# Reading a minibinder's interface with a Mesorhizobium hemerythrin-like protein

The starting design is a 64-residue minibinder with two helices, and modelling cannot place it reliably on its target, a hemerythrin-like domain-containing protein from Mesorhizobium. All structures and outcomes here are computed, and no affinity has been measured.

Target sequence: MSEPHDFASGSIEFGESEGGDLNEETQHGRPHSRTSAASSRRAGTEAIPGEVMKRAHREKLNLCDSLESIADALPNVDRLKCLGTAKKIVPLLRDIHGFEETVVFPAYEAQLTPAEGKLASTSRLRVEHLEDQCFASAVAETLLAIGHGNPIESPEAVGFMLRGFFEGLRRHIAFEREHVLPRIAISDAGA

Starting binder: MRRKMTLESAEKLLKFYEKQYKKIDEELAKSKDPDAEEARRRLRRWWNRIKRYLTKIIERLKRE

This is the structural model for those sequences.
Amino acid sequence: MSEPHDFASGSIEFGESEGGDLNEETQHGRPHSRTSAASSRRAGTEAIPGEVMKRAHREKLNLCDSLESIADALPNVDRLKCLGTAKKIVPLLRDIHGFEETVVFPAYEAQLTPAEGKLASTSRLRVEHLEDQCFASAVAETLLAIGHGNPIESPEAVGFMLRGFFEGLRRHIAFEREHVLPRIAISDAGA
Amino acid sequence: MRRKMTLESAEKLLKFYEKQYKKIDEELAKSKDPDAEEARRRLRRWWNRIKRYLTKIIERLKRE
């Protein structure tokens, strides 16, 4: 299976399985910066980009966990959970992707040598953001319908859709944690 | 949920993804984002793979 490294790798599993997506980090509470807590509350305040990014990843992974719980329960339905989750998806991704594209990606690119810049641009990540946001809208519509009591014609199709979406998000996050976040940590320290 | 698909589920999933593909492609076609055309190409590749996979499953199930 030679698949491109993109969100849309299709063999029912969604996404590229070549690299395995492992999140084996044990880092919780890398604490000493008060700015990351403050930045989650305020637009426009100064923030340490790497710490904001770590928080954003945690929020996206919490969303993935909620979606997985919904998928695992099908055909059983918790309507309030579906409604609550549906309302969070699009705003969360737009906020996180906007921050990453305006703050994180420029800082990451500034850390690259010219040779690295030819090979490691953020354009693929920006493309994945667009794809994820569009699929997020479809997922949110589906969950809203379920939460409002509409019957589920095909629980298998809904489960497949949900898993494709949240596994794609997990792979995207894993790539950013492995390749982008370390360079941002260097930039943060130089500031 | 198990990974087995019935004929009905495979047909519904194929129609669902075709609808989502067309909707997302229309959104990207209207986008001013400079990366939108690359996203459209990747989306089309994804749709082609899903379509091939589900069509193969449907054809097999119809022969059974």

Each design is built on the best one so far, which I call the template. Residues numbered above 100 belong to the target, and lower numbers belong to the binder unless I say otherwise.

## Helix 2 and the connecting loop

With D35N, the binder is predicted to outperform the starting design by a wide margin. It now has a credible pose, with Asn35 of helix 2 resting against Val127. The replacement removes a negative charge at almost constant size, which may suit a target helix carrying Glu128 and Glu131, though the Val127 contact alone hardly explains so large a change. This design becomes the template.

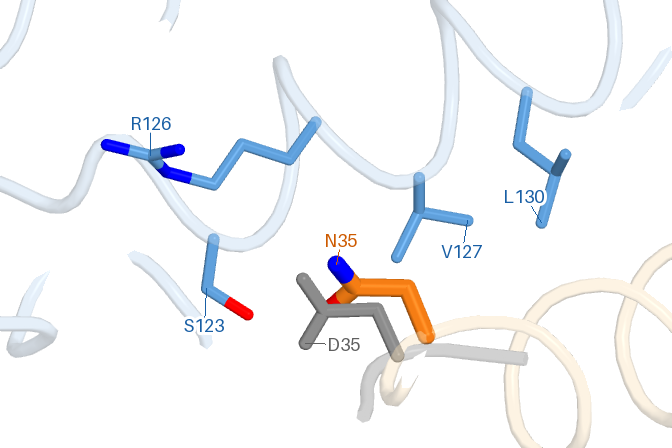
D35N beside target Ser123, Arg126, Val127 and Leu130, with the old side chain gray, the new one orange and target residues blue. Throughout, dashed lines are the polar contacts of just the one model drawn; some don't hold up in repeat predictions, and the text doesn't count them.

Applied to the template, K23L+D33K+A36L strongly disfavors predicted binding. In helix 1, Lys23 loses its salt bridge to Glu141, leaving a leucine against that carboxylate. Lys33 in the loop keeps the Leu130 contact and finds a salt bridge to Glu101, while Leu36 only grazes Leu130, as alanine did. The pose moves and helix 1 gains contacts at Ala138, Val158 and Met161, so new contacts do not guarantee a better design. The lost Glu141 pairing is one plausible cost.

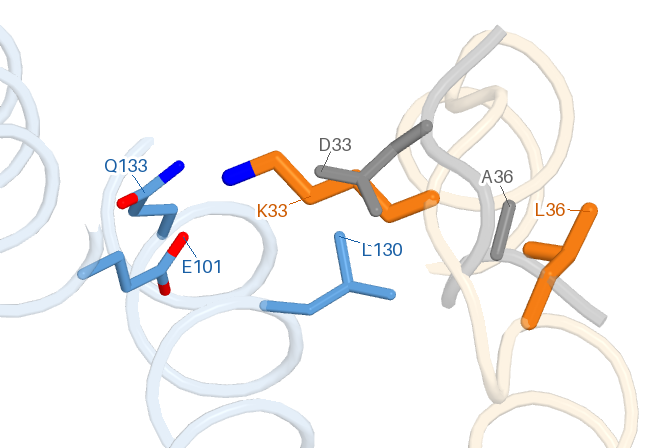
D33K+A36L with target Glu101, Leu130 and Gln133.

## Helix 1 and the N-terminal tail

M5R+F16P is predicted to leave binding about unchanged, so the template stays. Position 5 makes no lasting contact as either methionine or arginine. Phe16 lies against Ala157 and Met161, whereas proline keeps only Ala157. Proline usually strains a helix, but in the shifted pose Gln20 settles against Met161 and Phe135, which may compensate.

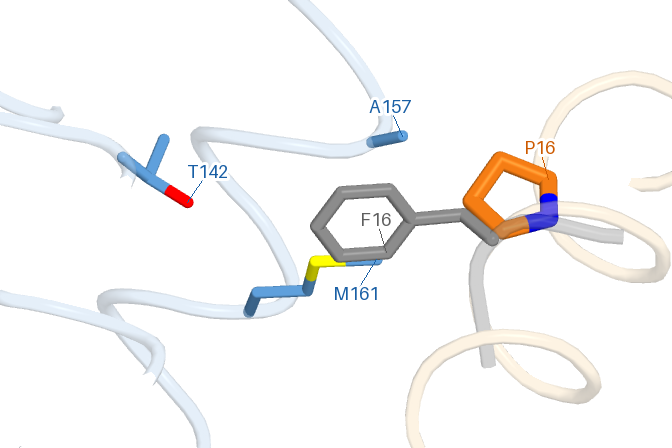
F16P with target Thr142, Ala157 and Met161.

Introduced into the template, R2S+N35A produces a large loss in predicted binding. Arg2 in the tail lies against the target's His5 and Ser9, and serine holds neither. Ala35 still meets Val127, but the pose changes. Either the lost tail contacts or the missing amide at 35 could be responsible.

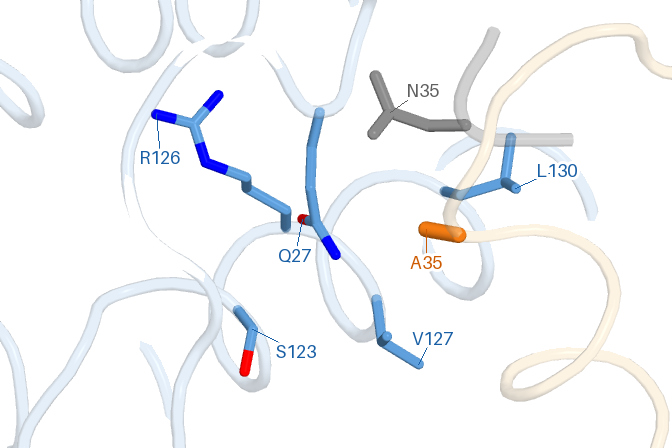
N35A with target Ser123, Arg126, Val127 and Leu130.

## The charged contacts of both helices

R2S+R42P likely disfavors complex formation severely, and no reliable pose remains. Besides giving up the Arg2 contacts again, it removes Arg42, which lies along Val127 and forms salt bridges to Glu128 and Glu131 despite the nearby Arg124. Proline cannot pair with those acids and may also distort helix 2. Because R2S comes along, the cost of R42P itself is unknown.

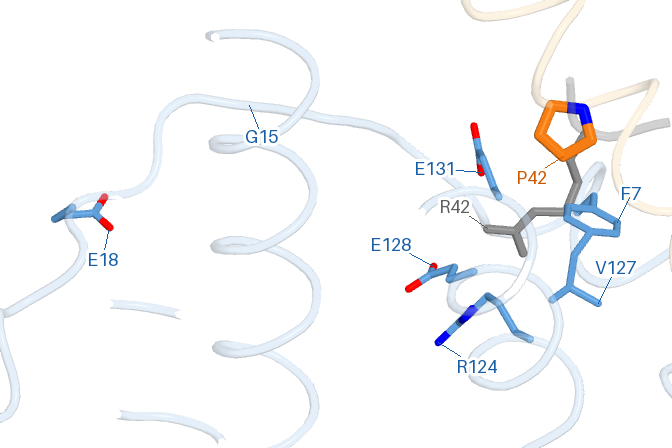
R42P with target Arg124, Val127, Glu128 and Glu131.

With M5P+F16R+Q20E+K23I, the binder is predicted to fall far below the template, again without a dependable pose. Met5 has no stable contact to lose. However, Phe16 on Ala157 and Met161, and Gln20 lightly against Ala138 and Met161, both become charged, while Ile23 cannot keep the Glu141 salt bridge. Charges facing a nonpolar surface and the loss of an ion pair could both contribute.

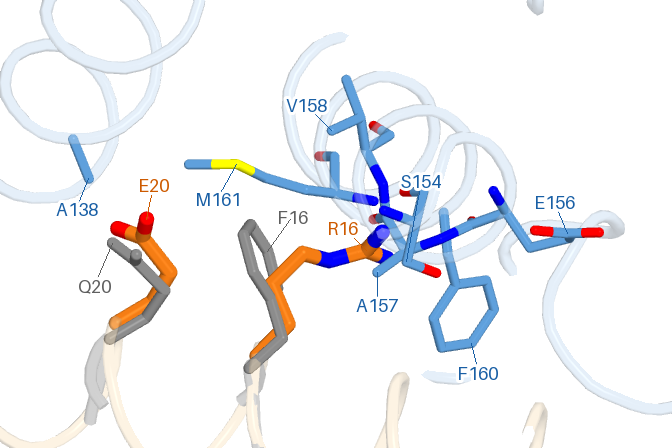
F16R+Q20E laid onto the template's pose, with target Ala138, Ala157, Val158 and Met161.

## The face of helix 2

Applied alone, A36Y disfavors predicted binding. Tyrosine only brushes Leu130, just as alanine does, so its bulk buys no extra local contact. The binder repositions, with Phe16 reaching Val158, Gln20 reaching Met161 and Tyr17 hydrogen bonding to the Phe160 backbone. My inference is that a large side chain at 36 disturbs the seating of helix 2, which also fits the earlier design containing Leu36.

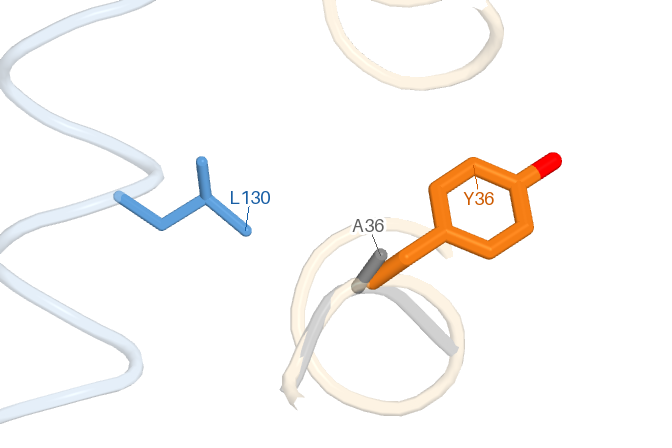
A36Y beside target Leu130.

S9T+W46Y is predicted to weaken binding. Thr9 in helix 1 makes fuller contact with Glu156 than serine does. Trp46 rests on Phe135, but in the altered pose tyrosine lies against the target's Pro4 and Phe7 instead. The larger indole may be better at covering Phe135, although neither replacement is tested alone.

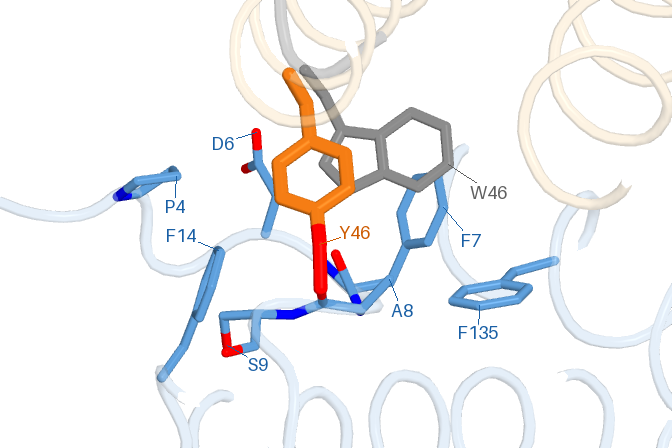
W46Y with target Pro4, Phe7 and Phe135.

## The surface from Glu153 to Met161

Introduced into the template, M5L+K12E produces a gain in predicted binding, and both replacements are carried forward. Leu5 lies against Glu156 and Phe160, where methionine has no steady partner. Glu12 keeps the Ser154 contact but sits near the like-charged Glu153. As the pose adjusts, Tyr17 gains Met161, Phe16 leaves Ala157, and Arg2 comes up against Arg163. The new leucine packing seems the likelier source of the gain, since the charge contacts look unfavorable.

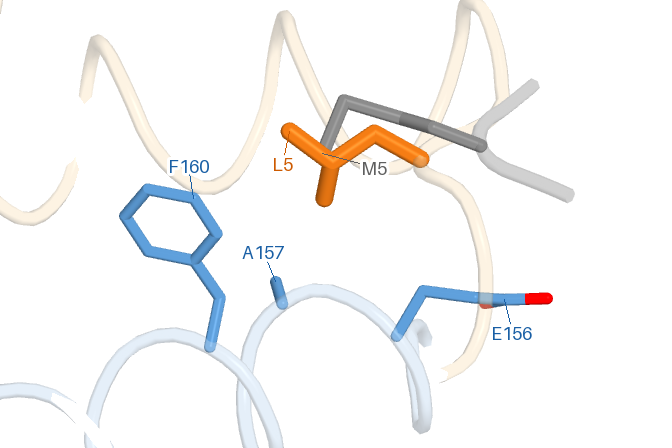
M5L with target Glu156, Ala157 and Phe160, the previous binder laid onto this design's pose.

L13A+K19R+E27M+E64Q likely favors complex formation, and this design becomes the template. Leu13 lies against Ala157 and Phe160, while alanine only skims Ser154 and Ala157. Two previously unengaged helix 1 positions find partners: Arg19 forms a salt bridge to Glu153, and Met27 lies across Cys134 and Ser137. Position 64 stays free.

In the shifted pose, Phe16 gains Ala157 and Val158 and Tyr17 gains Ala157, while the tail gives up contacts from Arg2 to Arg163, Arg3 to Glu156 and Leu5 to Phe160. A smaller residue at 13 may let the aromatic rings settle closer, but the credit belongs to the set.

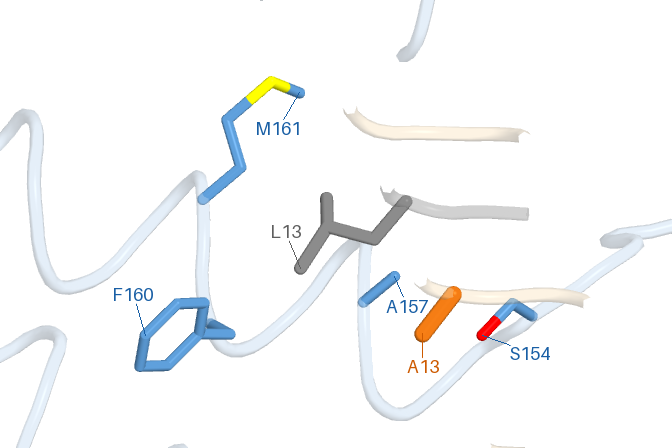
L13A with target Ser154, Ala157, Phe160 and Met161.

## Along the length of helix 1

With E12I+L28F, the binder is predicted to underperform the template. Ile12 makes fuller contact with Glu153 and Ser154 than glutamate does, and Phe28 adds Glu131 to leucine's partners, Leu130 and Cys134. The pose moves, and no lost contact explains the result. Both replacements bring hydrophobic bulk against a carboxylate, which may make it costly to strip water from those acids.

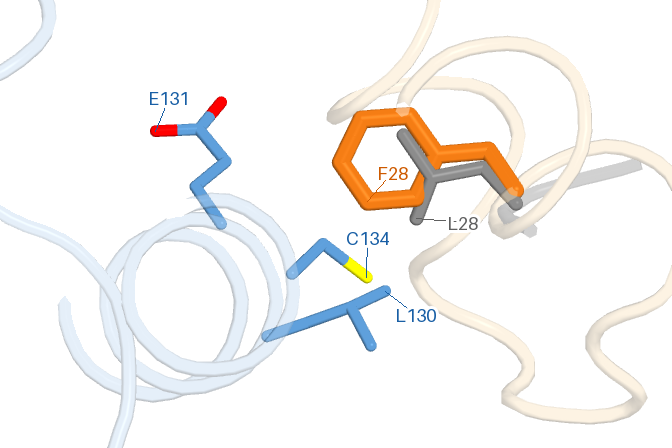
L28F with target Leu130, Glu131 and Cys134.

Applied to the template, A13E+A36I sharply disfavors predicted binding. Where alanine lightly meets Ser154 and Ala157, Glu13 presses against Ala157 and Glu156, putting acid beside acid. Ile36 still only grazes Leu130, and Leu5 loses Glu156 as the binder shifts. Charge repulsion at 13 and bulk at 36 are both reasonable suspects.

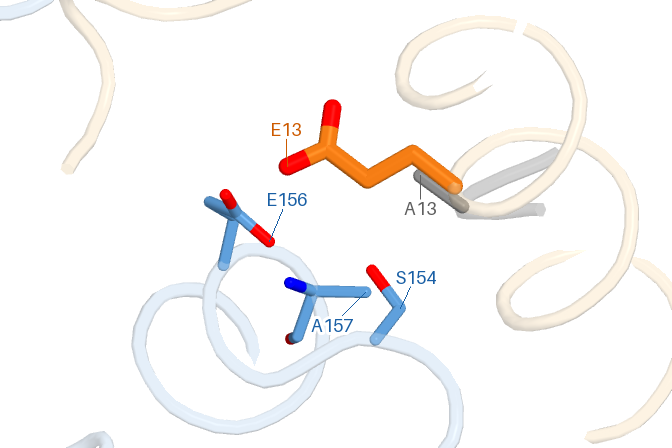
A13E with target Ser154, Glu156 and Ala157.

S9R is predicted to leave binding essentially unchanged and is not kept here. Serine's faint contacts with Ser154 and Glu156 give way to a salt bridge with Glu156, and the adjusted pose brings Tyr17 against the target's Phe14. A surface salt bridge can gain about as much as it costs in lost hydration and side-chain freedom, which may be happening here.

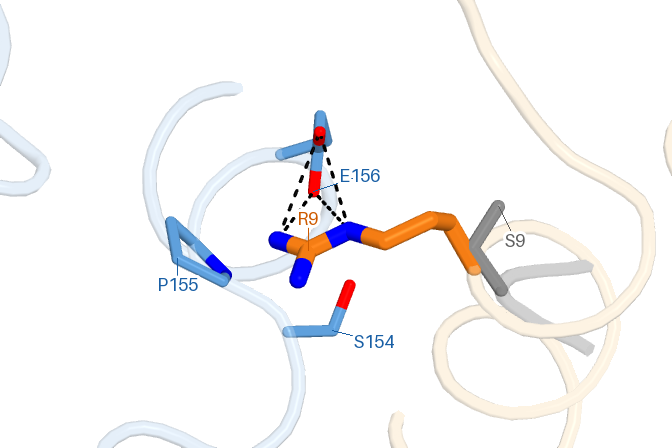
S9R with target Ser154, Pro155 and Glu156.

Introduced into the template, R3F+F16T+M27Q+L28Q produces a heavy loss in predicted binding and leaves no trustworthy pose. Arg3 has no steady contact in this template. The other replacements make hydrophobic contact residues polar: Phe16 on Ala157, Val158 and Met161, Met27 on Cys134 and Ser137, and Leu28 on Leu130 and Cys134. Helix 1 probably depends on this packing collectively, given that the earlier design with Pro16 holds its ground.

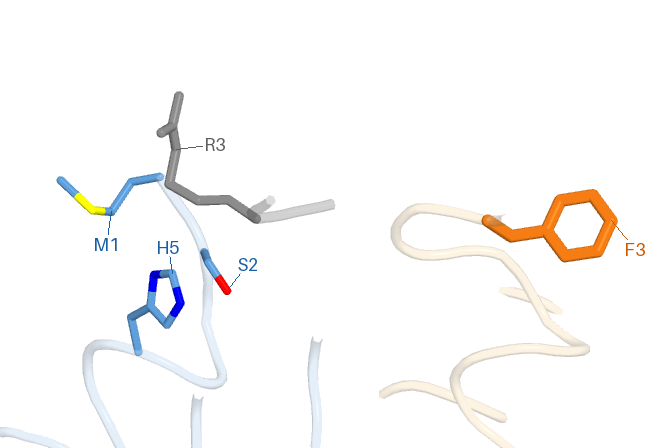
R3F laid onto the template's pose, with target Met1, Ser2 and His5.

M1F+S9R+Y17L likely favors complex formation, and all three replacements are kept. Phe1 lies against Glu156 and Phe160, where Met1 has no lasting contact, and Arg9 again pairs with Glu156. Leu17 keeps Ala157 and Phe160 but gives up tyrosine's Met161 contact and its hydrogen bonds to the Ala157 and Met161 backbone. The pose shifts too. Since S9R alone is neutral, the gain probably involves Phe1, Leu17 or their combination with Arg9, perhaps through better nonpolar cover of Phe160.

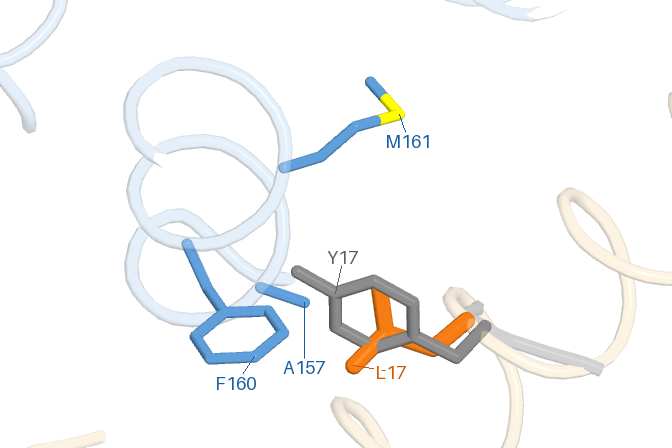
Y17L with target Ala157, Phe160 and Met161.

## The whole interface

That last design is the best overall, with a confidently modelled interface and far better predicted binding than the start. It carries M1F+M5L+S9R+K12E+L13A+Y17L+K19R+E27M+D35N+E64Q.

Final binder: FRRKLTLERAEEALKFLERQYKKIDEMLAKSKDPNAEEARRRLRRWWNRIKRYLTKIIERLKRQ

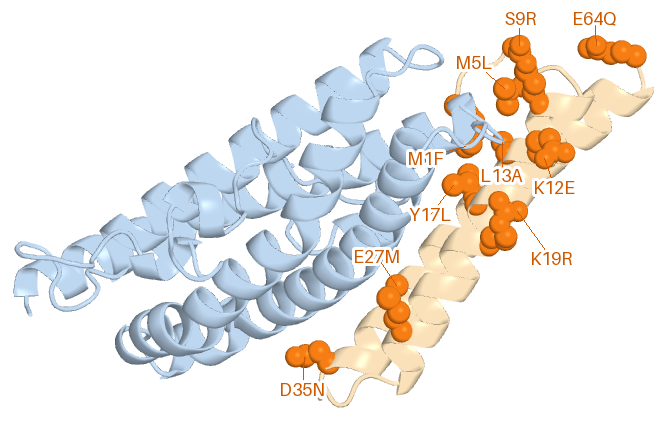
The final complex, with the target pale blue, the binder pale orange and the side chains that differ from the start as orange spheres.

The predictions favor hydrophobic side chains over two neighboring parts of this target. Phe1, Phe16, Leu17 and Ile50 cover the surface formed by Ala157, Val158, Phe160 and Met161, with Leu5 alongside at Glu156. Ile24, Met27, Leu28, Leu43 and Trp46 cover the one formed by Leu130, Cys134, Phe135 and Ala138.

Around these surfaces, the favored design meets the target's acids with basic residues: Arg19 at Glu153, Lys23 at Glu141, Arg42 at Glu131 and Arg9 at Glu156, though the last adds no evident benefit alone. Arg49 also hydrogen bonds to the backbone of the target's Ala8.

The clearest single-position preferences are for neutral asparagine over aspartate at 35, beside Val127, and for alanine over tyrosine at 36. The combined replacements give less certain guidance. They argue against other bulky residues at 36, an acid at 13, polar or charged residues at 16, 27 and 28, a smaller ring at 46, and giving up the salt bridges at 23 and 42.